Biochemist: The target is the ribonuclease VapC from Verrucomicrobiota: MVLIDTSAWIEFFRRDGDPAVKLAMQALIEALEATLCGPVEMEFLGGALPHERRRIQSRFDILPYLSNDQKIWRQAATHYATLRSQGITVPWNDVLVATLALHHNYRTYAVDRHFEIMATHLGLRLYTPGYNGAFEPES

The starting design is an 86-residue minibinder: QEEKKEKALEAFFSVFEELLKSDDPKKVYDDFVGGNEVYLELEEEAKKNFKEMVEVVKEAKKHASEEQKIKLAERAARVFVYFNFN

The two are predicted to dock like this:
């Protein structure tokens, strides 16, 4: 299972987005490996044009979903404080996405370098779409 | 509109499959972009998107089994048509 960040969804839905991201995302969705969470849904769906929301929501409705509770928010606060103590500023919503992935032991697929930073400093595992299966998710 | 999408899916599935299977993918590409009517009627942005997708598919070819090539061709065609014919 892979938790998909907003940055990957942006590339997937942009007409001129990176075709490697589009193929990797489509492969994850087809394999039922793509997972959604509240922070990503709010950011992406809330920023979408009104005429696109139904199409996006239909794609999102079939995805596995990770919920937040108070424990997740508290863990995110700890991670946020850890990064800041090292002089690193990452948007709080990205920290929340990473916290959910760490809690559930999921990899995260993102094209935002904040996730590389969190991989280094928090032990977040990243999904790297490979050519090993022509963009098929790794077992 | 649906008939146009169906013809596009057929054309792009065929060319991606041929690119993945051919010993001479440059010839496959050159013949398609020089002569295929579905391609020639594309807007310039869509032609650019096709070229970029072809490069990704050609790189993935180096790692794909024969079964994976069929899936990749179908996926590439669905993705390309979805974003360039809607």
């Amino acid at each position: 299972m892979v938790l998909i960040d907003t940055s990957a969804w942006i590339e997937f839905f942009r007409r001129d987005g990176d075709p490697a991201v589009k193929l990797a995302m489509q492969a994850l969705i087809e394999a039922l490996e793509a997972t959604l969470c509240g922070p990503v849904e709010m950011e992406f769906l809330g920023g979408a044009l009104p005429h696109e929301r139904r199409r996006i929501q239909s794609r999102f409705d079939i995805l596995p979903y990770l919920s937040n509770d108070q424990k997740i928010w508290r863990q995110a606060a700890t991670h946020y404080a850890t990064l800041r103590s090292q002089g690193i500023t990452v948007p709080w919503n990205d920290v929340l996405v990473a916290t959910l992935a760490l809690h559930h032991n999921y990899r995260t697929y993102a094209v935002d370098r904040h996730f590389e930073i969190m991989a280094t400093h928090l032990g977040l595992r990243l999904y790297t779409p490979g050519y090993n299966g022509a963009f098929e998710p790794e077992s | 509109q649906e008939e146009k999408k169906e013809k596009a899916l057929e054309a792009f599935f065929s060319v991606f499959e041929e690119l993945l299977k051919s010993d001479d993918p440059k010839k496959v590409y050159d013949d398609f972009v020089g002569g295929n009517e579905v391609y020639l009627e594309l807007e310039e942005e869509a032609k650019k998107n096709f070229k970029e997708m072809v490069e990704v598919v050609k790189e993935a070819k180096k790692h794909a089994s024969e079964e994976q090539k069929i899936k990749l061709a179908e996926r590439a065609a669905r993705v390309f048509v979805y974003f360039n014919f809607n």

How does it sit?

Structural biologist: Its fourth helix runs from the target's Arg15 loop, over Pro19 and Leu23, to Tyr131 and Phe135. Its fifth lies along the target helix bearing Leu23, Gln26 and Glu30, and reaches Phe12 and Phe13. All structures and outcomes here are computed predictions, untested by experiment.

Biochemist: Binder Asn49 hydrogen-bonds to the backbone of target Arg15, which binder Asn84 grazes. Binder Arg75 lies against target Leu23, Gln26 and Ala27 and forms salt bridges with Glu30 and Glu136. Does the N49D, R75E, N84F mutant bind more tightly or more loosely?

Structural biologist: Much more loosely, by prediction, with no reliable placement. Glu75 would face two target carboxylates, so repulsion is a plausible contributor.

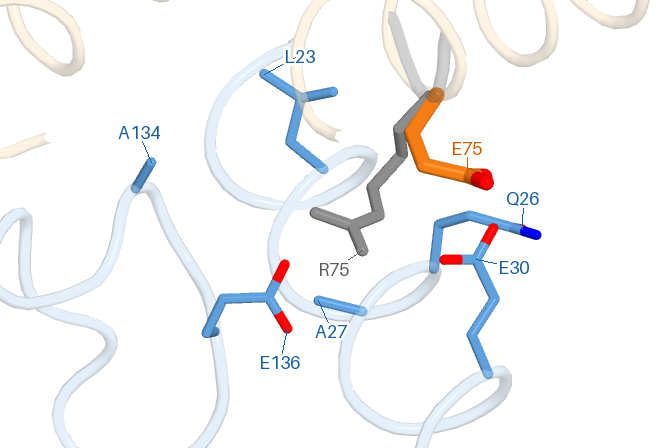
R75E overlaid on the earlier pose near target Leu23, Glu30 and Glu136, with the old side chain gray, the new one orange and target residues blue. These views use one predicted model apiece and draw its polar contacts as dashes; the text follows the consensus of the predictions, so the two can differ.

Biochemist: Binder Val56 touches target Pro19, Ala20 and Phe135, Ala76 grazes target Leu23, and Tyr82 hydrogen-bonds to target Arg55. Should I worry about V56Y, A76F and Y82Q?

Structural biologist: Yes, predicted binding worsens greatly, and no clear pose emerges. Two added rings may overcrowd the surface around target Leu23.

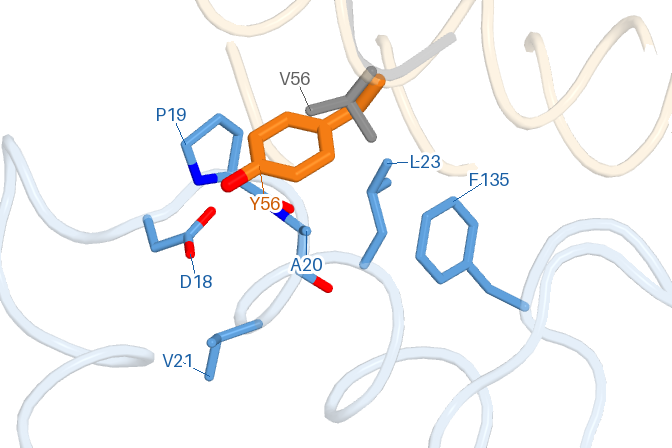
V56Y overlaid on the earlier pose, beside target Pro19, Ala20 and Phe135.

Biochemist: Binder Glu59 rests on target Tyr131. Is E59F a gain or a loss alongside R75T and N84E, at the positions facing target Glu30 and Arg15?

Structural biologist: A large predicted loss, with the placement uncertain. Threonine is short and neutral, so forfeiting the arginine's salt bridges may contribute.

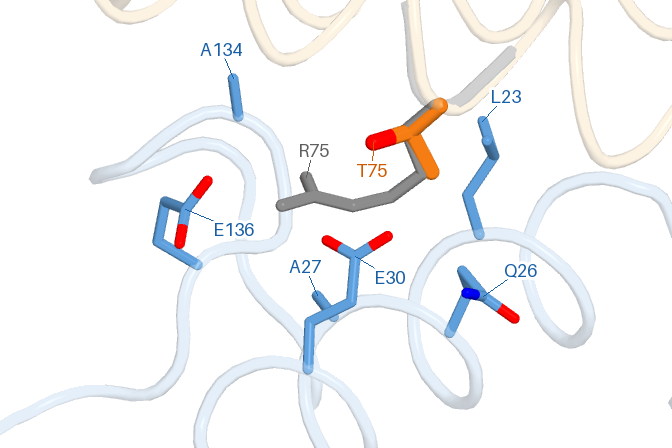
R75T overlaid on the earlier pose, near target Gln26, Glu30 and Glu136.

Biochemist: Binder Glu43 pairs with target Arg15, Glu52 touches target Pro19, and Leu72 meets target Phe135. Should I prioritize E43K, E52T and L72S?

Structural biologist: No, computed binding falls steeply, without a dependable pose. Lysine could repel target Arg15, while serine gives up hydrophobic surface.

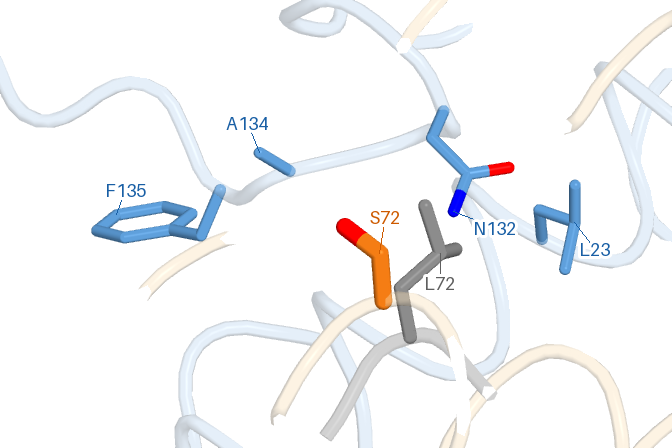
L72S with target Leu23, Ala134 and Phe135.

Biochemist: Binder Glu59 and Ala60 touch target Tyr131, the alanine also meets target Phe135, and binder Lys71 grazes target Glu136. Should I expect a boost from E59R, A60L and K71N?

Structural biologist: No, expect a sharp decline. The binder shifts: Arg59 pairs with target Glu33, Leu60 meets target Leu32, Asn71 has no lasting partner, and Glu52 leaves target Pro19. Perhaps leucine cannot fit where alanine sits.

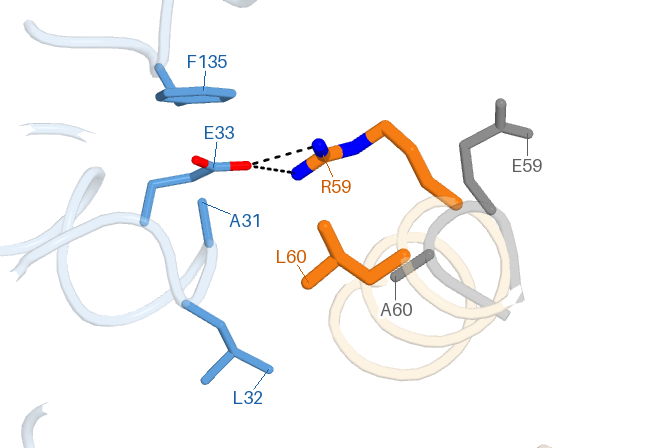
A60L and E59R near target Leu32 and Glu33, with the old binder overlaid on the new pose.

Biochemist: Binder His63 leans on target Tyr131, Ala64 skims target Ala134, and Val79 nestles against target Lys22, Leu23 and Gln26. Do H63Y, A64L and V79I improve or spoil binding?

Structural biologist: They spoil it badly in the prediction, leaving the pose unresolved. Position 79 may lack room for another methyl group, though that replacement isn't isolated.

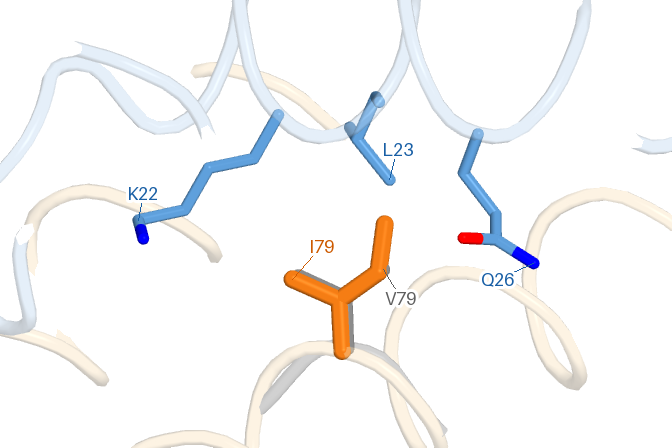
V79I overlaid on the earlier pose, against target Lys22, Leu23 and Gln26.

Biochemist: Binder Glu52 and Val56 cover target Pro19, and Arg75 bridges the target's glutamates. Is binding tighter or looser with E52I, V56L and R75E?

Structural biologist: Far looser, as modelled, with no trustworthy arrangement. Charge reversal at 75 is again a suspect, and the larger leucine may add crowding.

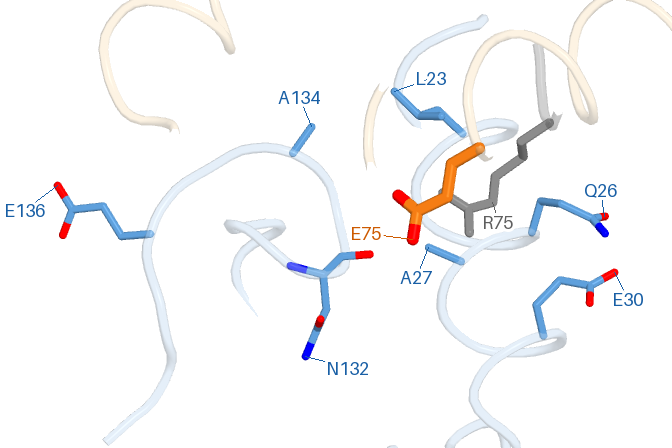
R75E with target Leu23, Glu30 and Glu136.

Biochemist: Binder Glu52 touches target Pro19, Gln68 rests on target Gly133, and Lys71 brushes target Glu136. Should E52D, Q68K and K71S worry me?

Structural biologist: Yes, binding is predicted to weaken severely. No convincing pose appears, and those modest contacts don't explain so large a drop.

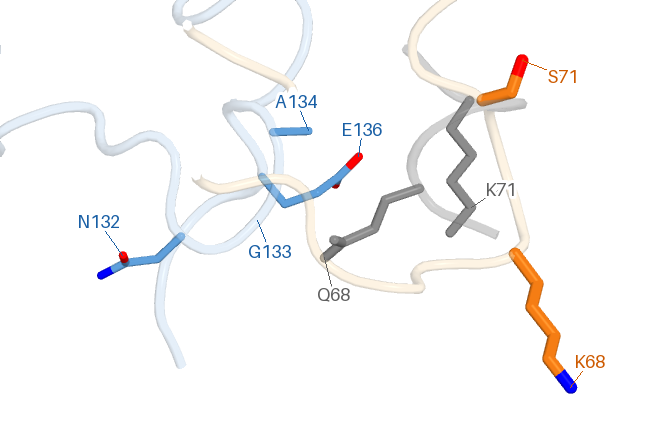
Q68K and K71S overlaid on the earlier pose, near target Gly133 and Glu136.

Biochemist: Binder Glu45 pairs with target Arg15, close to Asp16, while binder Lys71 and Ala76 just reach target Glu136 and Leu23, respectively. Are E45N, K71L and A76L a gain or a loss?

Structural biologist: A heavy computed loss, with no settled placement. Losing the salt bridge could matter, as could extra bulk at 76. The starting design remains the current lead.

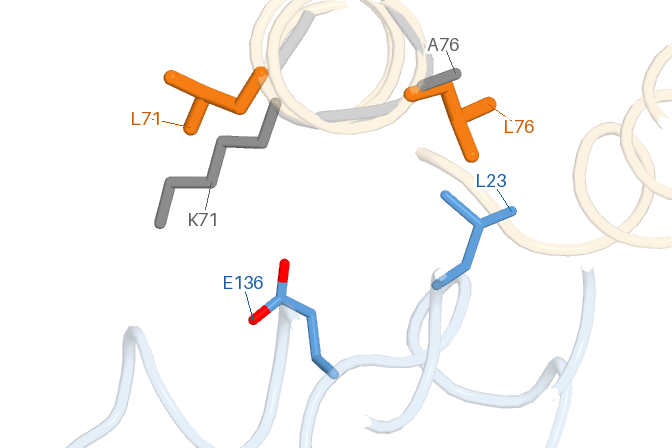
K71L and A76L overlaid on the earlier pose, beside target Leu23 and Glu136.

Biochemist: Binder Glu43, Glu52 and Leu72 contact target Arg15, Pro19 and Phe135, respectively. Does a mutant with E43D, E52R and L72F deserve priority?

Structural biologist: Yes, predicted binding rises, and it becomes the current lead. Asp43 keeps the salt bridge. Arg52 still covers target Pro19 and adds hydrogen bonds to the backbone of Asp16 and Gly17, while Phe72 lies against target Leu23 and Ala134. Binder Val56 gains target Leu23 and Gln68 gains target Phe135, although binder Glu59 and Ala60 leave target Tyr131. Arginine's hydrogen-bond donors and phenylalanine's broad face may both help, but their shares can't be separated.

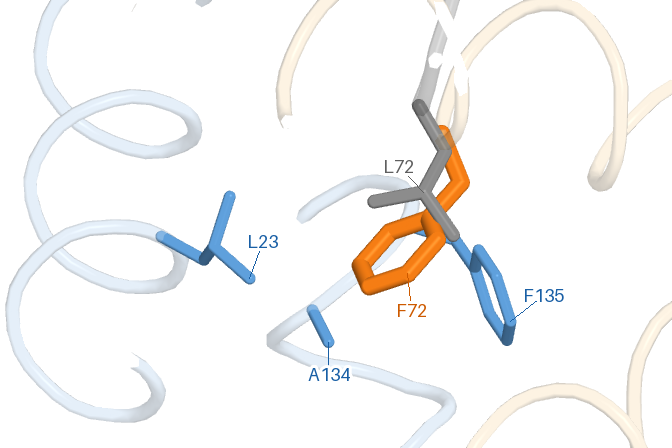
L72F with target Leu23, Ala134 and Phe135.

Biochemist: In that lead, Arg52 holds the target's Asp16 loop, Met53 covers target Pro19 and Leu23, and Phe83 meets target Phe12, Phe13 and Lys22. Should R52Y, M53H and F83M boost binding?

Structural biologist: No, expect a steep decline, with the pose in doubt. Histidine brings polarity to a greasy patch and methionine gives up aromatic packing; either could hurt, as could losing the arginine.

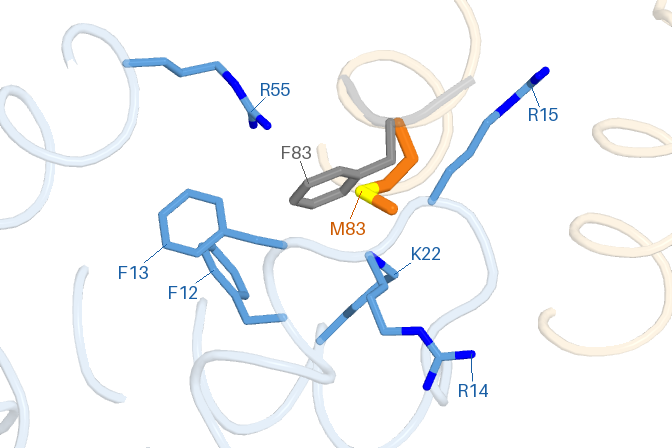
F83M overlaid on the earlier pose, near target Phe12, Phe13 and Lys22.

Biochemist: Binder Ala64 now touches target Phe135, while Arg52 and Arg75 hold the target's loop backbone and glutamates. Do R52N, A64L and R75Y improve binding or spoil it?

Structural biologist: They are predicted to spoil it considerably, and the binder shifts. Asn52 keeps only target Pro19, Leu64 has no stable contact, and Tyr75 merely grazes target Leu23 and Glu30. The lost hydrogen bonds and salt bridges probably contribute.

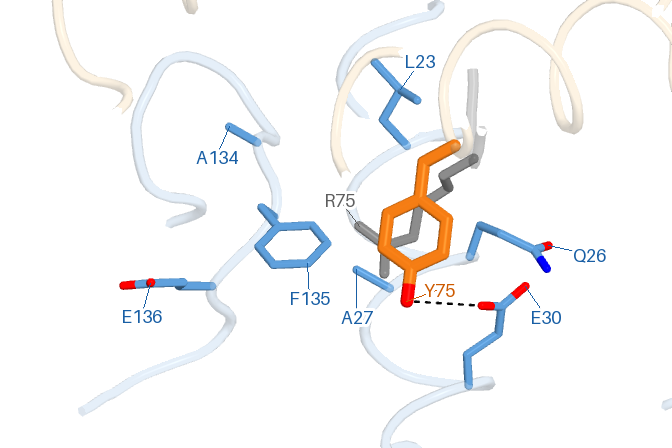
R75Y with target Leu23, Glu30 and Glu136.

Biochemist: Binder Met53 covers target Pro19 and Leu23, Val56 meets target Ala20 and Leu23, and Ala64 touches target Phe135. Tighter or looser with M53S, V56M and A64F?

Structural biologist: Much looser in the prediction, with no credible pose. Shrinking one central side chain while enlarging its neighbor may disrupt the hydrophobic fit.

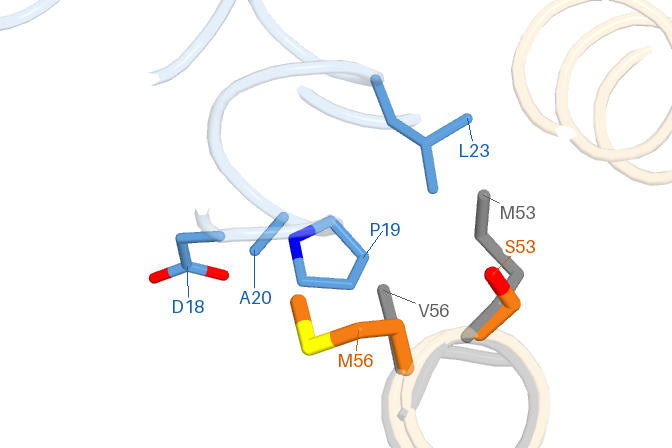
V56M and M53S overlaid on the earlier pose, by target Pro19, Ala20 and Leu23.

Biochemist: Binder His63 and Ala64 touch target Tyr131 and Phe135, respectively, and Tyr82 now only skims target Arg55 and Arg59. Should I worry about H63Y, A64L and Y82E?

Structural biologist: No, they are expected to enhance binding, and all three join the current lead. Tyr63 spans target Tyr131 and Asn132, Glu82 forms a salt bridge with target Arg59, and the backbone of binder Phe83 hydrogen-bonds to target Arg15. Leu64 has no persistent contact, and Gln68 leaves target Phe135. The new charge pair and wider ring plausibly help. H63Y and A64L also appear in the poorly faring V79I mutant, so their company seems to matter.

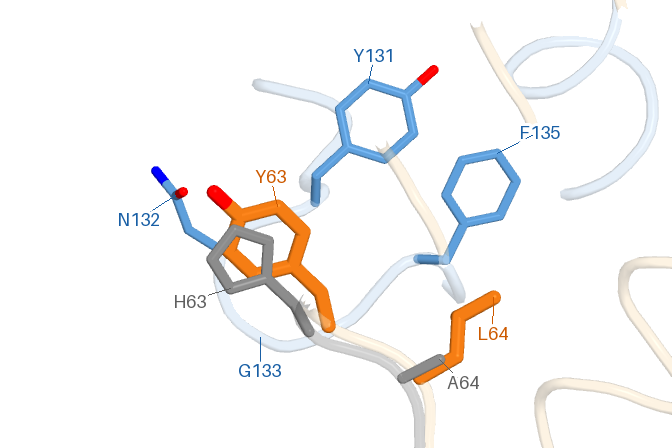
H63Y and A64L with target Tyr131, Asn132 and Phe135.

Biochemist: Binder Arg52 bonds to the backbone of target Asp16, Arg75 pairs with target Glu30 and Glu136, and Phe83 meets target Phe12 and Phe13. Are R52Q, R75E and F83S a gain or a loss?

Structural biologist: A major predicted loss, with no reliable pose. Three separate anchors are probably weakened at once.

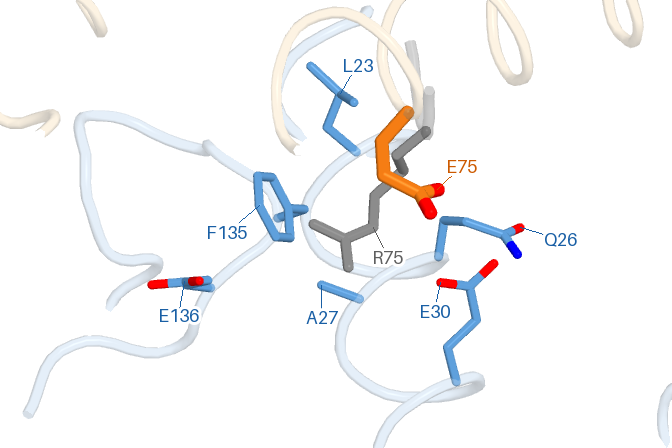
R75E with target Gln26, Glu30 and Glu136.

Biochemist: Binder Asp43 and Glu45 both pair with target Arg15, and Tyr63 covers target Tyr131 and Asn132. Should I prioritize D43Y, E45D and Y63F?

Structural biologist: No, modelled binding falls sharply. Tyr43 only brushes target Arg15, Asp45 loses its salt bridge but stays near the like-charged target Asp16, and Phe63 keeps just target Tyr131. Depriving Arg15 of both acidic partners seems the likeliest cause.

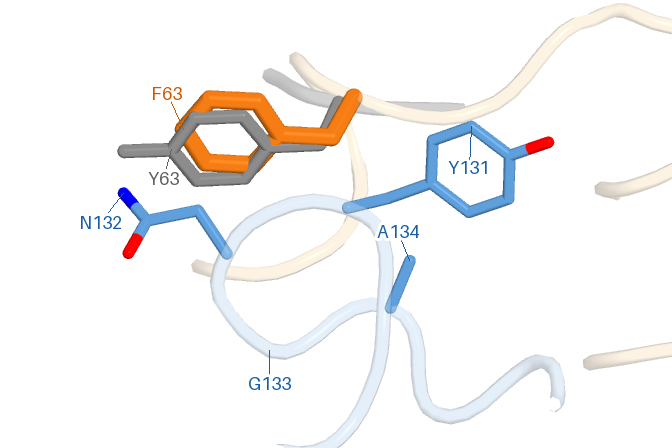
Y63F with target Tyr131 and Asn132.

Biochemist: Which design is best overall?

Structural biologist: The predictions favor the one carrying E43D, E52R, H63Y, A64L, L72F and Y82E: QEEKKEKALEAFFSVFEELLKSDDPKKVYDDFVGGNEVYLELDEEAKKNFKRMVEVVKEAKKYLSEEQKIKFAERAARVFVEFNFN

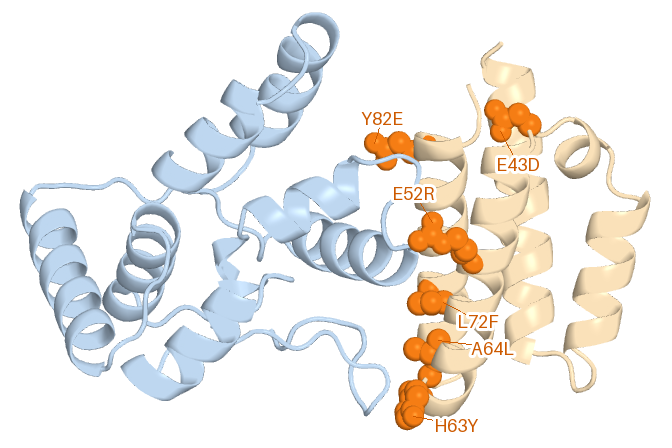
The whole final complex, with the target pale blue, the binder pale orange and side chains that differ from the start as orange spheres.

Biochemist: What does this target want from a binder?

Structural biologist: Since replacements come in threes, individual preferences are inferences. The predictions favor a hydrophobic center, with binder Met53, Val56, Phe72 and Val79 around target Leu23. Aromatic rings flank it: Phe83 against target Phe12 and Phe13, and Tyr63 against target Tyr131.

Around that center they favor complementary charges: binder Asp43 and Glu45 for target Arg15, Glu82 for target Arg59, and Arg75 for target Glu30 and Glu136, the latter shared with binder Lys71. Binder Asn49 and Arg52 supply hydrogen bonds to the target's loop backbone.

They disfavor mutants that replace binder Arg75, remove the acids facing target Arg15, put polar residues at binder positions 53, 72 or 83, or add bulk at 56, 60, 76 or 79.